User: The target is an IS200/IS605 family transposase.

Target sequence: MSYVKIWVHIVWATKRRQRTLTAGVRRELISHIKHNARQKRIVLDCLNGHDDHLHALIRPQPEQSISKVVQLLKGESAHWANEQKTIPHKLEWAKGYFAISVSESGVKQIRAYIAKQEEHHQRKTFAQEYTEFIDRFGFVRIADEAGTPV

Starting minibinder sequence: MPAFEEQAIYRLIERPRFRSRAEEIYEASEAGDYKRGFEVLPEVMKEAKKVDDDDVWEAIDEVEIGLLLEVVASQ

A model of the two together, with the target as the first chain:
Amino acid sequence: MSYVKIWVHIVWATKRRQRTLTAGVRRELISHIKHNARQKRIVLDCLNGHDDHLHALIRPQPEQSISKVVQLLKGESAHWANEQKTIPHKLEWAKGYFAISVSESGVKQIRAYIAKQEEHHQRKTFAQEYTEFIDRFGFVRIADEAGTPV
Amino acid sequence: MPAFEEQAIYRLIERPRFRSRAEEIYEASEAGDYKRGFEVLPEVMKEAKKVDDDDVWEAIDEVEIGLLLEVVASQ
């Protein structure tokens, strides 16, 4: 019997950092991505963002690669959004994404960080936000290595 | 192995419009001052918005991710 529990924090941005994810658009888009994740059996713990980027916390199943999950969530979401009358600007994502493992002990902090994305008043790149998070919480050093799920 | 962000920074250096700022990022990265690189990168983006060049934006995207990976690795 195998036990696999892996948490991944994923971030991606709009092409050229276009500010297409206004509050209303962002709410519709997030709702759709969550629904699509359920349909595709992707465990999406939380999803939030701001004007030009989204943060997802996922728990991929053993057969799901990170690249496949990103394709199914990120790629599909742009296609869907561009078919919606309520989303007036064409949505395009930048080609890349950032993904890093999260220790079990760090999950609560990441979840809270993602939930607060809508409260930010300043424009920041995802790298600036993540660097500030690392400085504040030191999440890279939280993982317990000796076979303990963290 | 060459750092991921070095190759992307070099692609920006090859373009005169971005060279000065990209060289600042390169020097910051070489010194391990990745926060300084993040401080300069928005100026490159501002210049990139003045031209219609997807290859520039791909390089910018790679620089941003690369700098973040260096910050994570340095923890």

Model: All structures and binding effects discussed here are predicted by computer, not measured in a laboratory.

User: The first round makes D61S and E64D in the binder's helix 4. Both original residues form salt bridges with target R17, and E64 also rests against target F126 and A127. What happens?

Model: The pair is expected to reduce affinity greatly, and no reliable binding arrangement emerges. Serine removes one charge and aspartate shortens the reach of the other, probably leaving target R17 poorly paired.

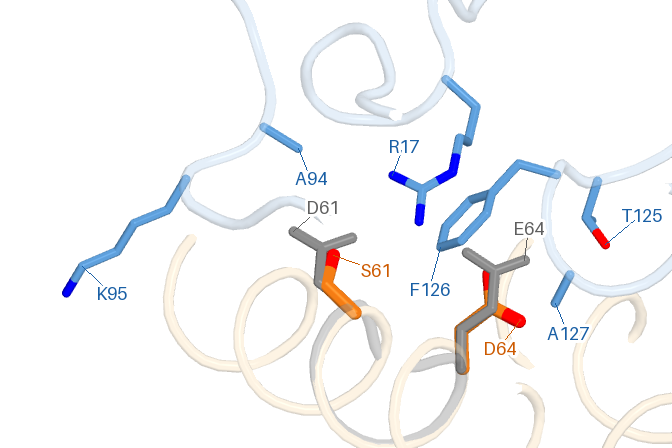
E64D and D61S overlaid on the earlier pose, with old side chains gray, new ones orange, and target residues including R17, F126 and A127 blue. Each close-up shows one of several predicted models, with close polar atoms joined by dashes; the text counts only contacts that most of the models share.

User: What about D54A and D61P? In helix 4, D54 pairs with target K15 and R16, and D61 with target R17.

Model: These are computed to be very unfavorable, leaving the binder's placement uncertain. Two acids facing a basic loop disappear, and proline may also distort the helix.

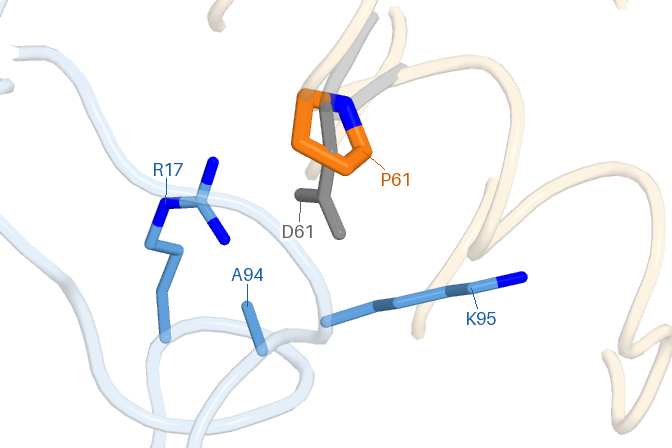
D61P overlaid on the earlier pose, near target R17, A94 and K95.

User: Next come E58W and L68I, also in helix 4. E58 grazes target K95, while L68 sits against target F98, F126 and Y130.

Model: They are expected to reduce affinity sharply, with no dependable complex predicted. Bulky tryptophan may crowd the interface, or isoleucine, which branches near the backbone, may fit the aromatic patch poorly.

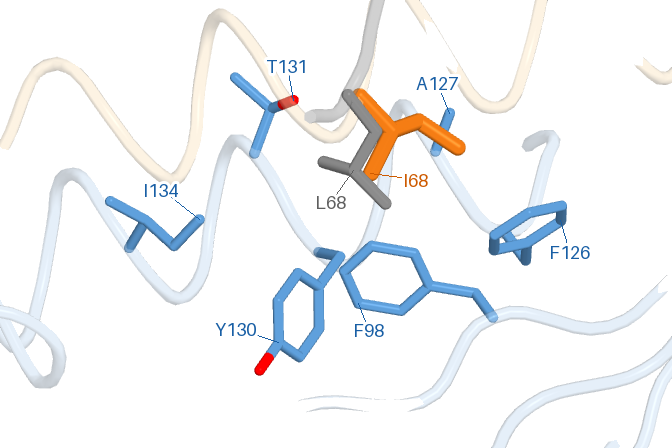
L68I overlaid on the earlier pose, near target F98, F126 and Y130.

User: How do R21K and F38L fare? R21 in helix 2 has no consistent target contact, and F38 in helix 3 leans on target A127.

Model: This pair is expected to enhance affinity, and both mutations are carried forward. K21 still makes no consistent contact, and L38 keeps target A127. Binder M45 gains target T125, and binder I65 gains target Y97. The smaller leucine may let the helices settle closer, though its effect is not isolated.

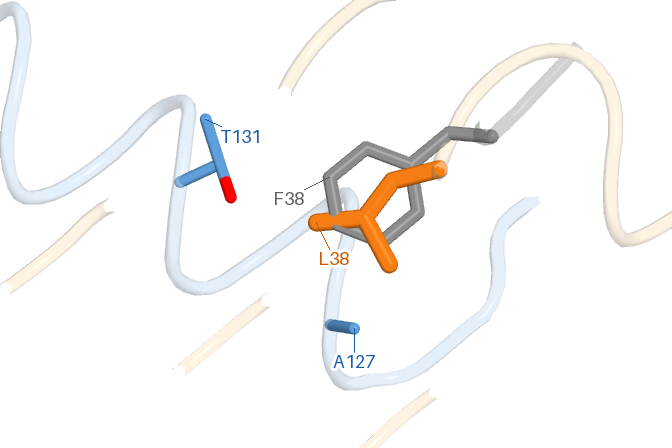
F38L beside target A127 and T131.

User: On that design, what do E64A and L68F do? E64 pairs with target R17, hydrogen-bonds to T125 and touches F126 and A127. L68 contacts target F98, F126, A127 and Y130.

Model: The result is computed to be highly unfavorable, without a trustworthy binding arrangement. Alanine cannot make glutamate's polar contacts, and phenylalanine may be too large for leucine's space.

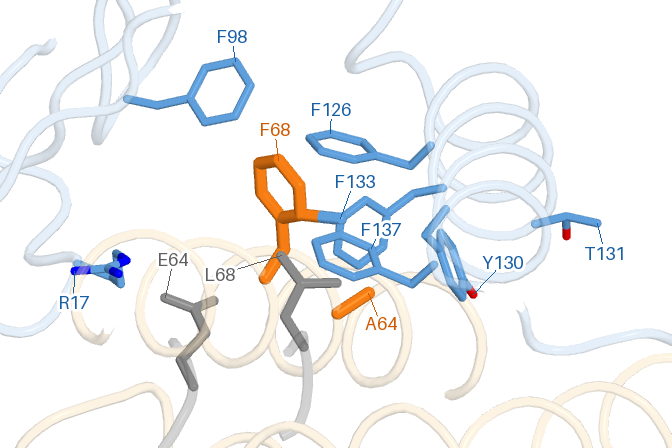
L68F and E64A with target R17, F98, F126 and Y130.

User: Suppose L68A at that aromatic patch accompanies D52I. Binder D52 lies in a loop and forms a salt bridge with target R16.

Model: That is expected to reduce affinity. I52 touches target R16 without pairing charges, A68 reaches only target F98, and binder K35 loses target T131. Both the missing charge and the thinner packing plausibly contribute.

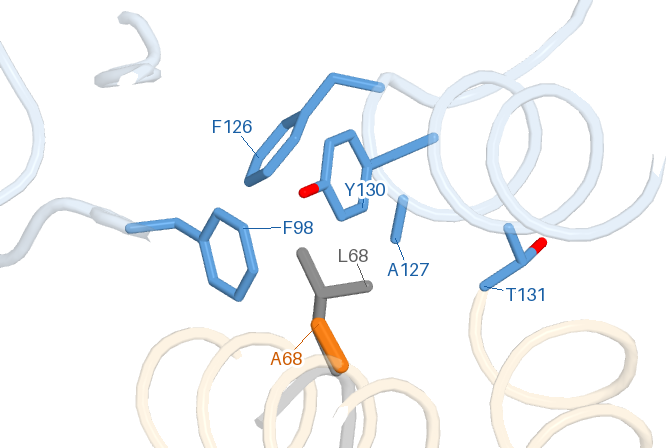
L68A facing target F98, F126, A127 and Y130.

User: And D61E with L68I? D61 pairs with target R17, and L68 occupies the aromatic patch.

Model: Against the best design so far, this is computed to be very unfavorable. E61 touches target A94 instead of R17, I68 keeps the aromatic contacts but loses target A127, and binder M45 loses target T125. Side-chain length and shape seem to matter even when charge and hydrophobicity are preserved.

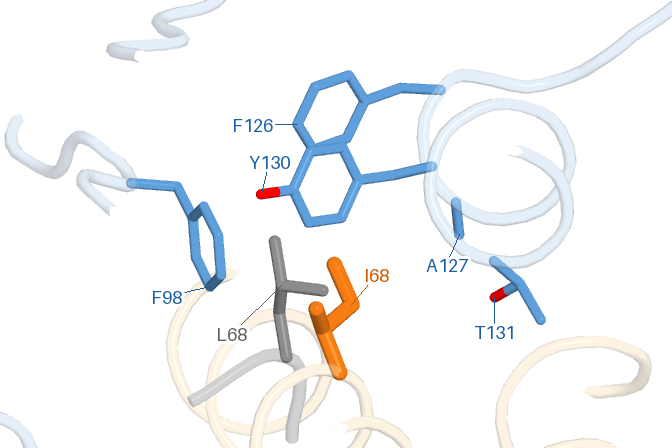
L68I among target F98, F126, A127 and Y130.

User: This round combines W57Q and E64M. W57 in helix 4 lies against target R16 and R17, while E64 engages target R17 and T125 through A127.

Model: Together they are expected to reduce affinity greatly, and the binder cannot be placed with confidence. Glutamine lacks the broad aromatic face that suits arginine, and methionine cannot form a salt bridge, so either could be responsible.

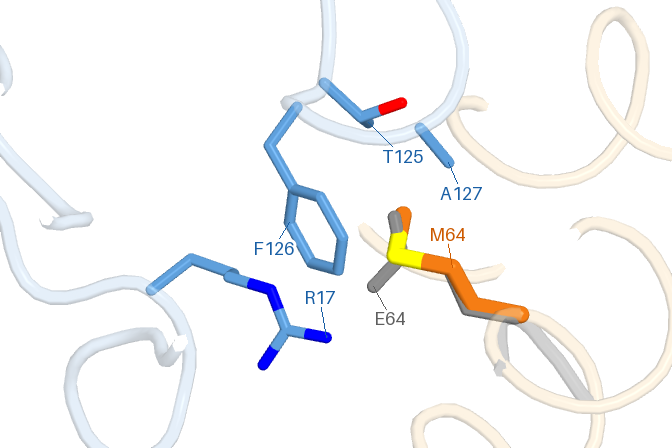
E64M overlaid on the earlier pose, near target R17, T125, F126 and A127.

User: What follows from M45K and I60F? M45 in helix 3 touches target R17 and T125, and I60 in helix 4 has no regular target contact.

Model: The combination is computed to be unfavorable. K45 keeps target R17, loses T125 and forms a salt bridge with the target's D52, while F60 also reaches target R17. A positive charge or extra bulk beside that arginine may outweigh the added contacts.

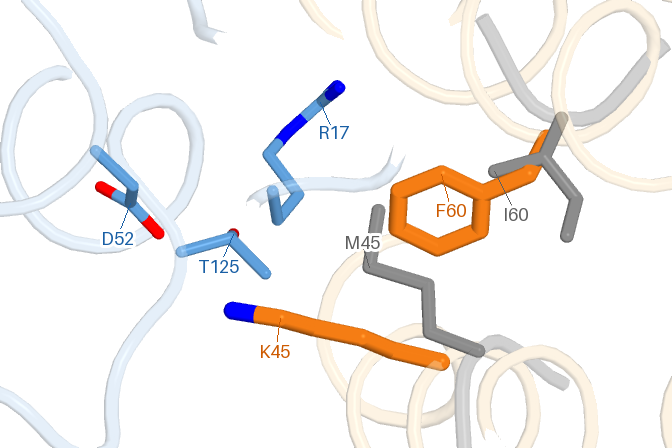
M45K and I60F with target R17, D52 and T125.

User: Consider D54S and L68M. D54 pairs with target K15 and R16, and L68 meets the aromatic patch and target A127.

Model: These mutations are expected to reduce affinity. S54 only brushes target R16, whereas M68 retains leucine's partners. Binder P42 gains target T125 and binder Q75 hydrogen-bonds to target D135, but binder K35 and M45 lose target T131 and T125, respectively. The lost salt bridges are a likely cost.

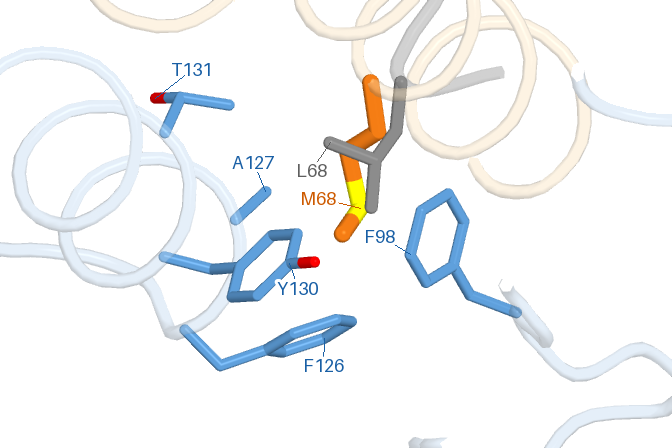
L68M against target F98, F126, A127 and Y130.

User: How about V51I and W57Y? Loop residue V51 skims target R16, and W57 contacts target R16 and R17.

Model: They are computed to be strongly unfavorable. I51 has no stable contact, and Y57 keeps only target R16. Binder K35 and M45 again lose target T131 and T125. Tyrosine's smaller ring may be unable to span both arginines.

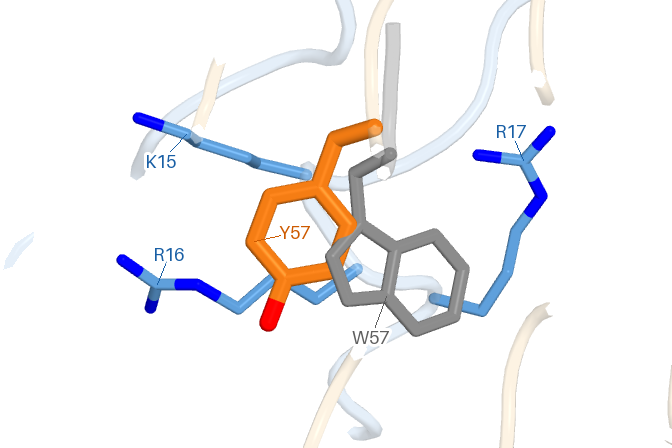
W57Y beside target K15, R16 and R17.

User: Next are E64K and L69V in helix 4. E64 contacts target R17 and T125 through A127, and L69 rests on target F98.

Model: This round is expected to reduce affinity severely and yields no convincing complex. Lysine probably repels target R17, and valine is less suited to a helix than leucine.

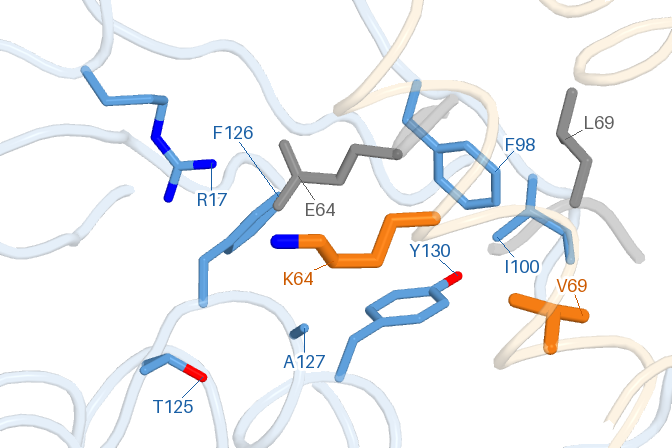
E64K and L69V overlaid on the earlier pose, near target R17, F98 and F126.

User: What do P42R and L69Q do? P42 in helix 3 lightly touches target T125 and Q128, while L69 lies against target F98.

Model: They are computed to be favorable, and both join the best design so far. R42 lies along target R123 and T125 and hydrogen-bonds to the R123 backbone, while Q69 only grazes target F98. Binder I65 shifts from target G96 and Y97 to F98, and binder L68 loses target Y130. Arginine's reach or the removal of a helical proline may help, but neither mutation is tested alone.

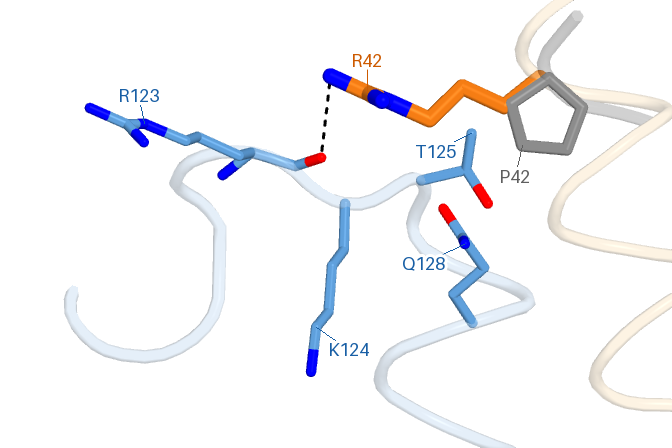
P42R with target R123, K124, T125 and Q128.

User: From there, what about K35N and Q69K? K35 in helix 3 touches target T131 and pairs with D135, and Q69 brushes target F98.

Model: The pair is expected to reduce affinity. N35 scarcely reaches either partner, and K69 remains marginal at target F98. Shorter, neutral asparagine gives up the salt bridge, which probably contributes.

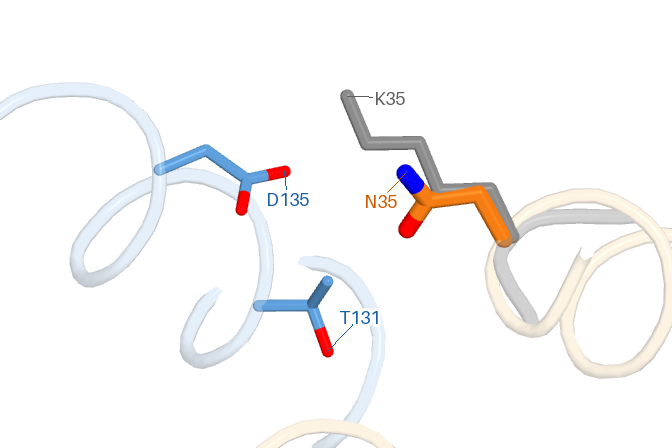
K35N near target T131 and D135.

User: And E39S with R42N, both in helix 3? E39 skims target Q128, while R42 contacts target T125 and R123, including its backbone.

Model: Affinity is expected to stay about the same, so neither mutation is kept. S39 still skims target Q128. N42 retains the backbone hydrogen bond and target T125, trading packing against R123 for a hydrogen bond to Q128. This suggests that position 42 does not require a positive charge.

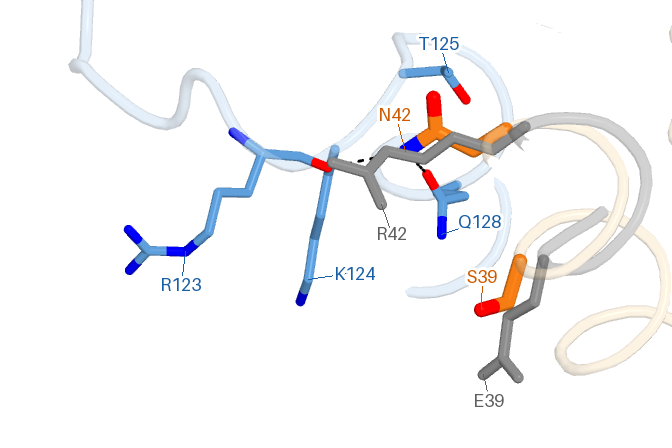
R42N and E39S with target R123, T125 and Q128.

User: What happens with L38F and V72L? L38 touches target A127 and Q128, and V72 in helix 4 sits against target F98 and I100.

Model: The change is computed to be very unfavorable. Both positions keep their partners and L72 adds target I134, but binder K35 loses target T131 and its salt bridge with D135. The larger side chains may push helix 3 out of position, though the contacts do not fully explain so large an effect.

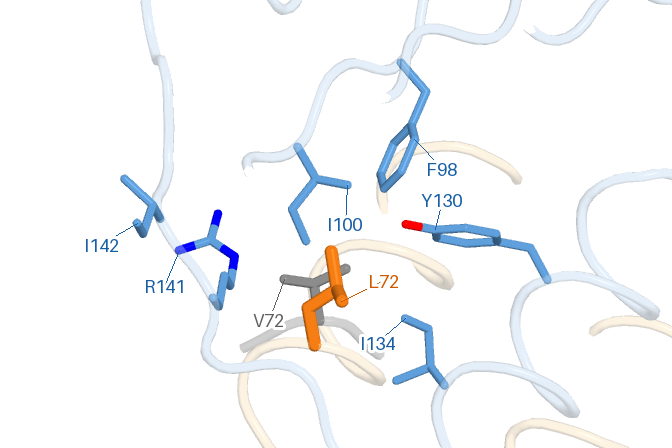
V72L beside target F98, I100 and I134.

User: Which design is best overall?

Model: The one carrying R21K, F38L, P42R and L69Q, which together are expected to enhance affinity greatly over the start.

Its sequence: MPAFEEQAIYRLIERPRFRSKAEEIYEASEAGDYKRGLEVLREVMKEAKKVDDDDVWEAIDEVEIGLLQEVVASQ

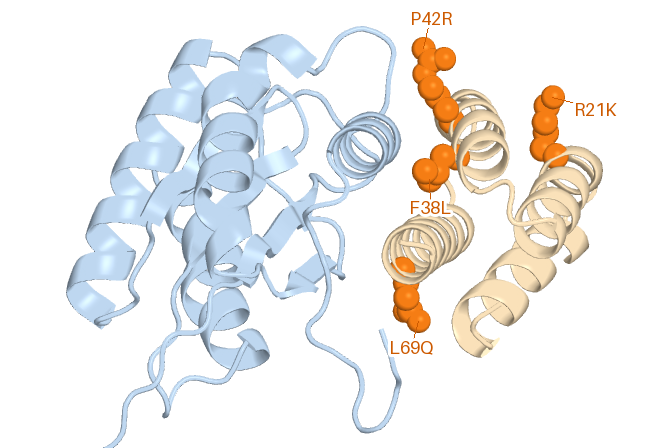
The whole final complex, with the target pale blue, the binder pale orange and side chains that differ from the start as orange spheres.

User: What does this target want from a binder?

Model: Because mutations come in pairs, individual preferences are inferences. At the target's basic K15, R16 and R17 loop, the predictions favor acids of the original lengths, binder D52, D54, D61 and E64, along with the broad ring of W57 and uncharged M45. Against target F98, I100, F126 and I134, they favor medium-sized or small hydrophobic side chains, as in binder I65, L68, V71 and V72. Binder position 69 tolerates polar glutamine.

Along the binder's helix 3, they favor K35 opposite target D135, leucine at 38 against target A127, and a hydrogen-bond donor such as arginine or asparagine at 42 for the target's R123 backbone. They disfavor removing or resizing the interface acids, placing lysine beside target R17, putting proline in helix 4, shrinking binder W57, reshaping binder L68, and enlarging binder positions 38 and 72 together.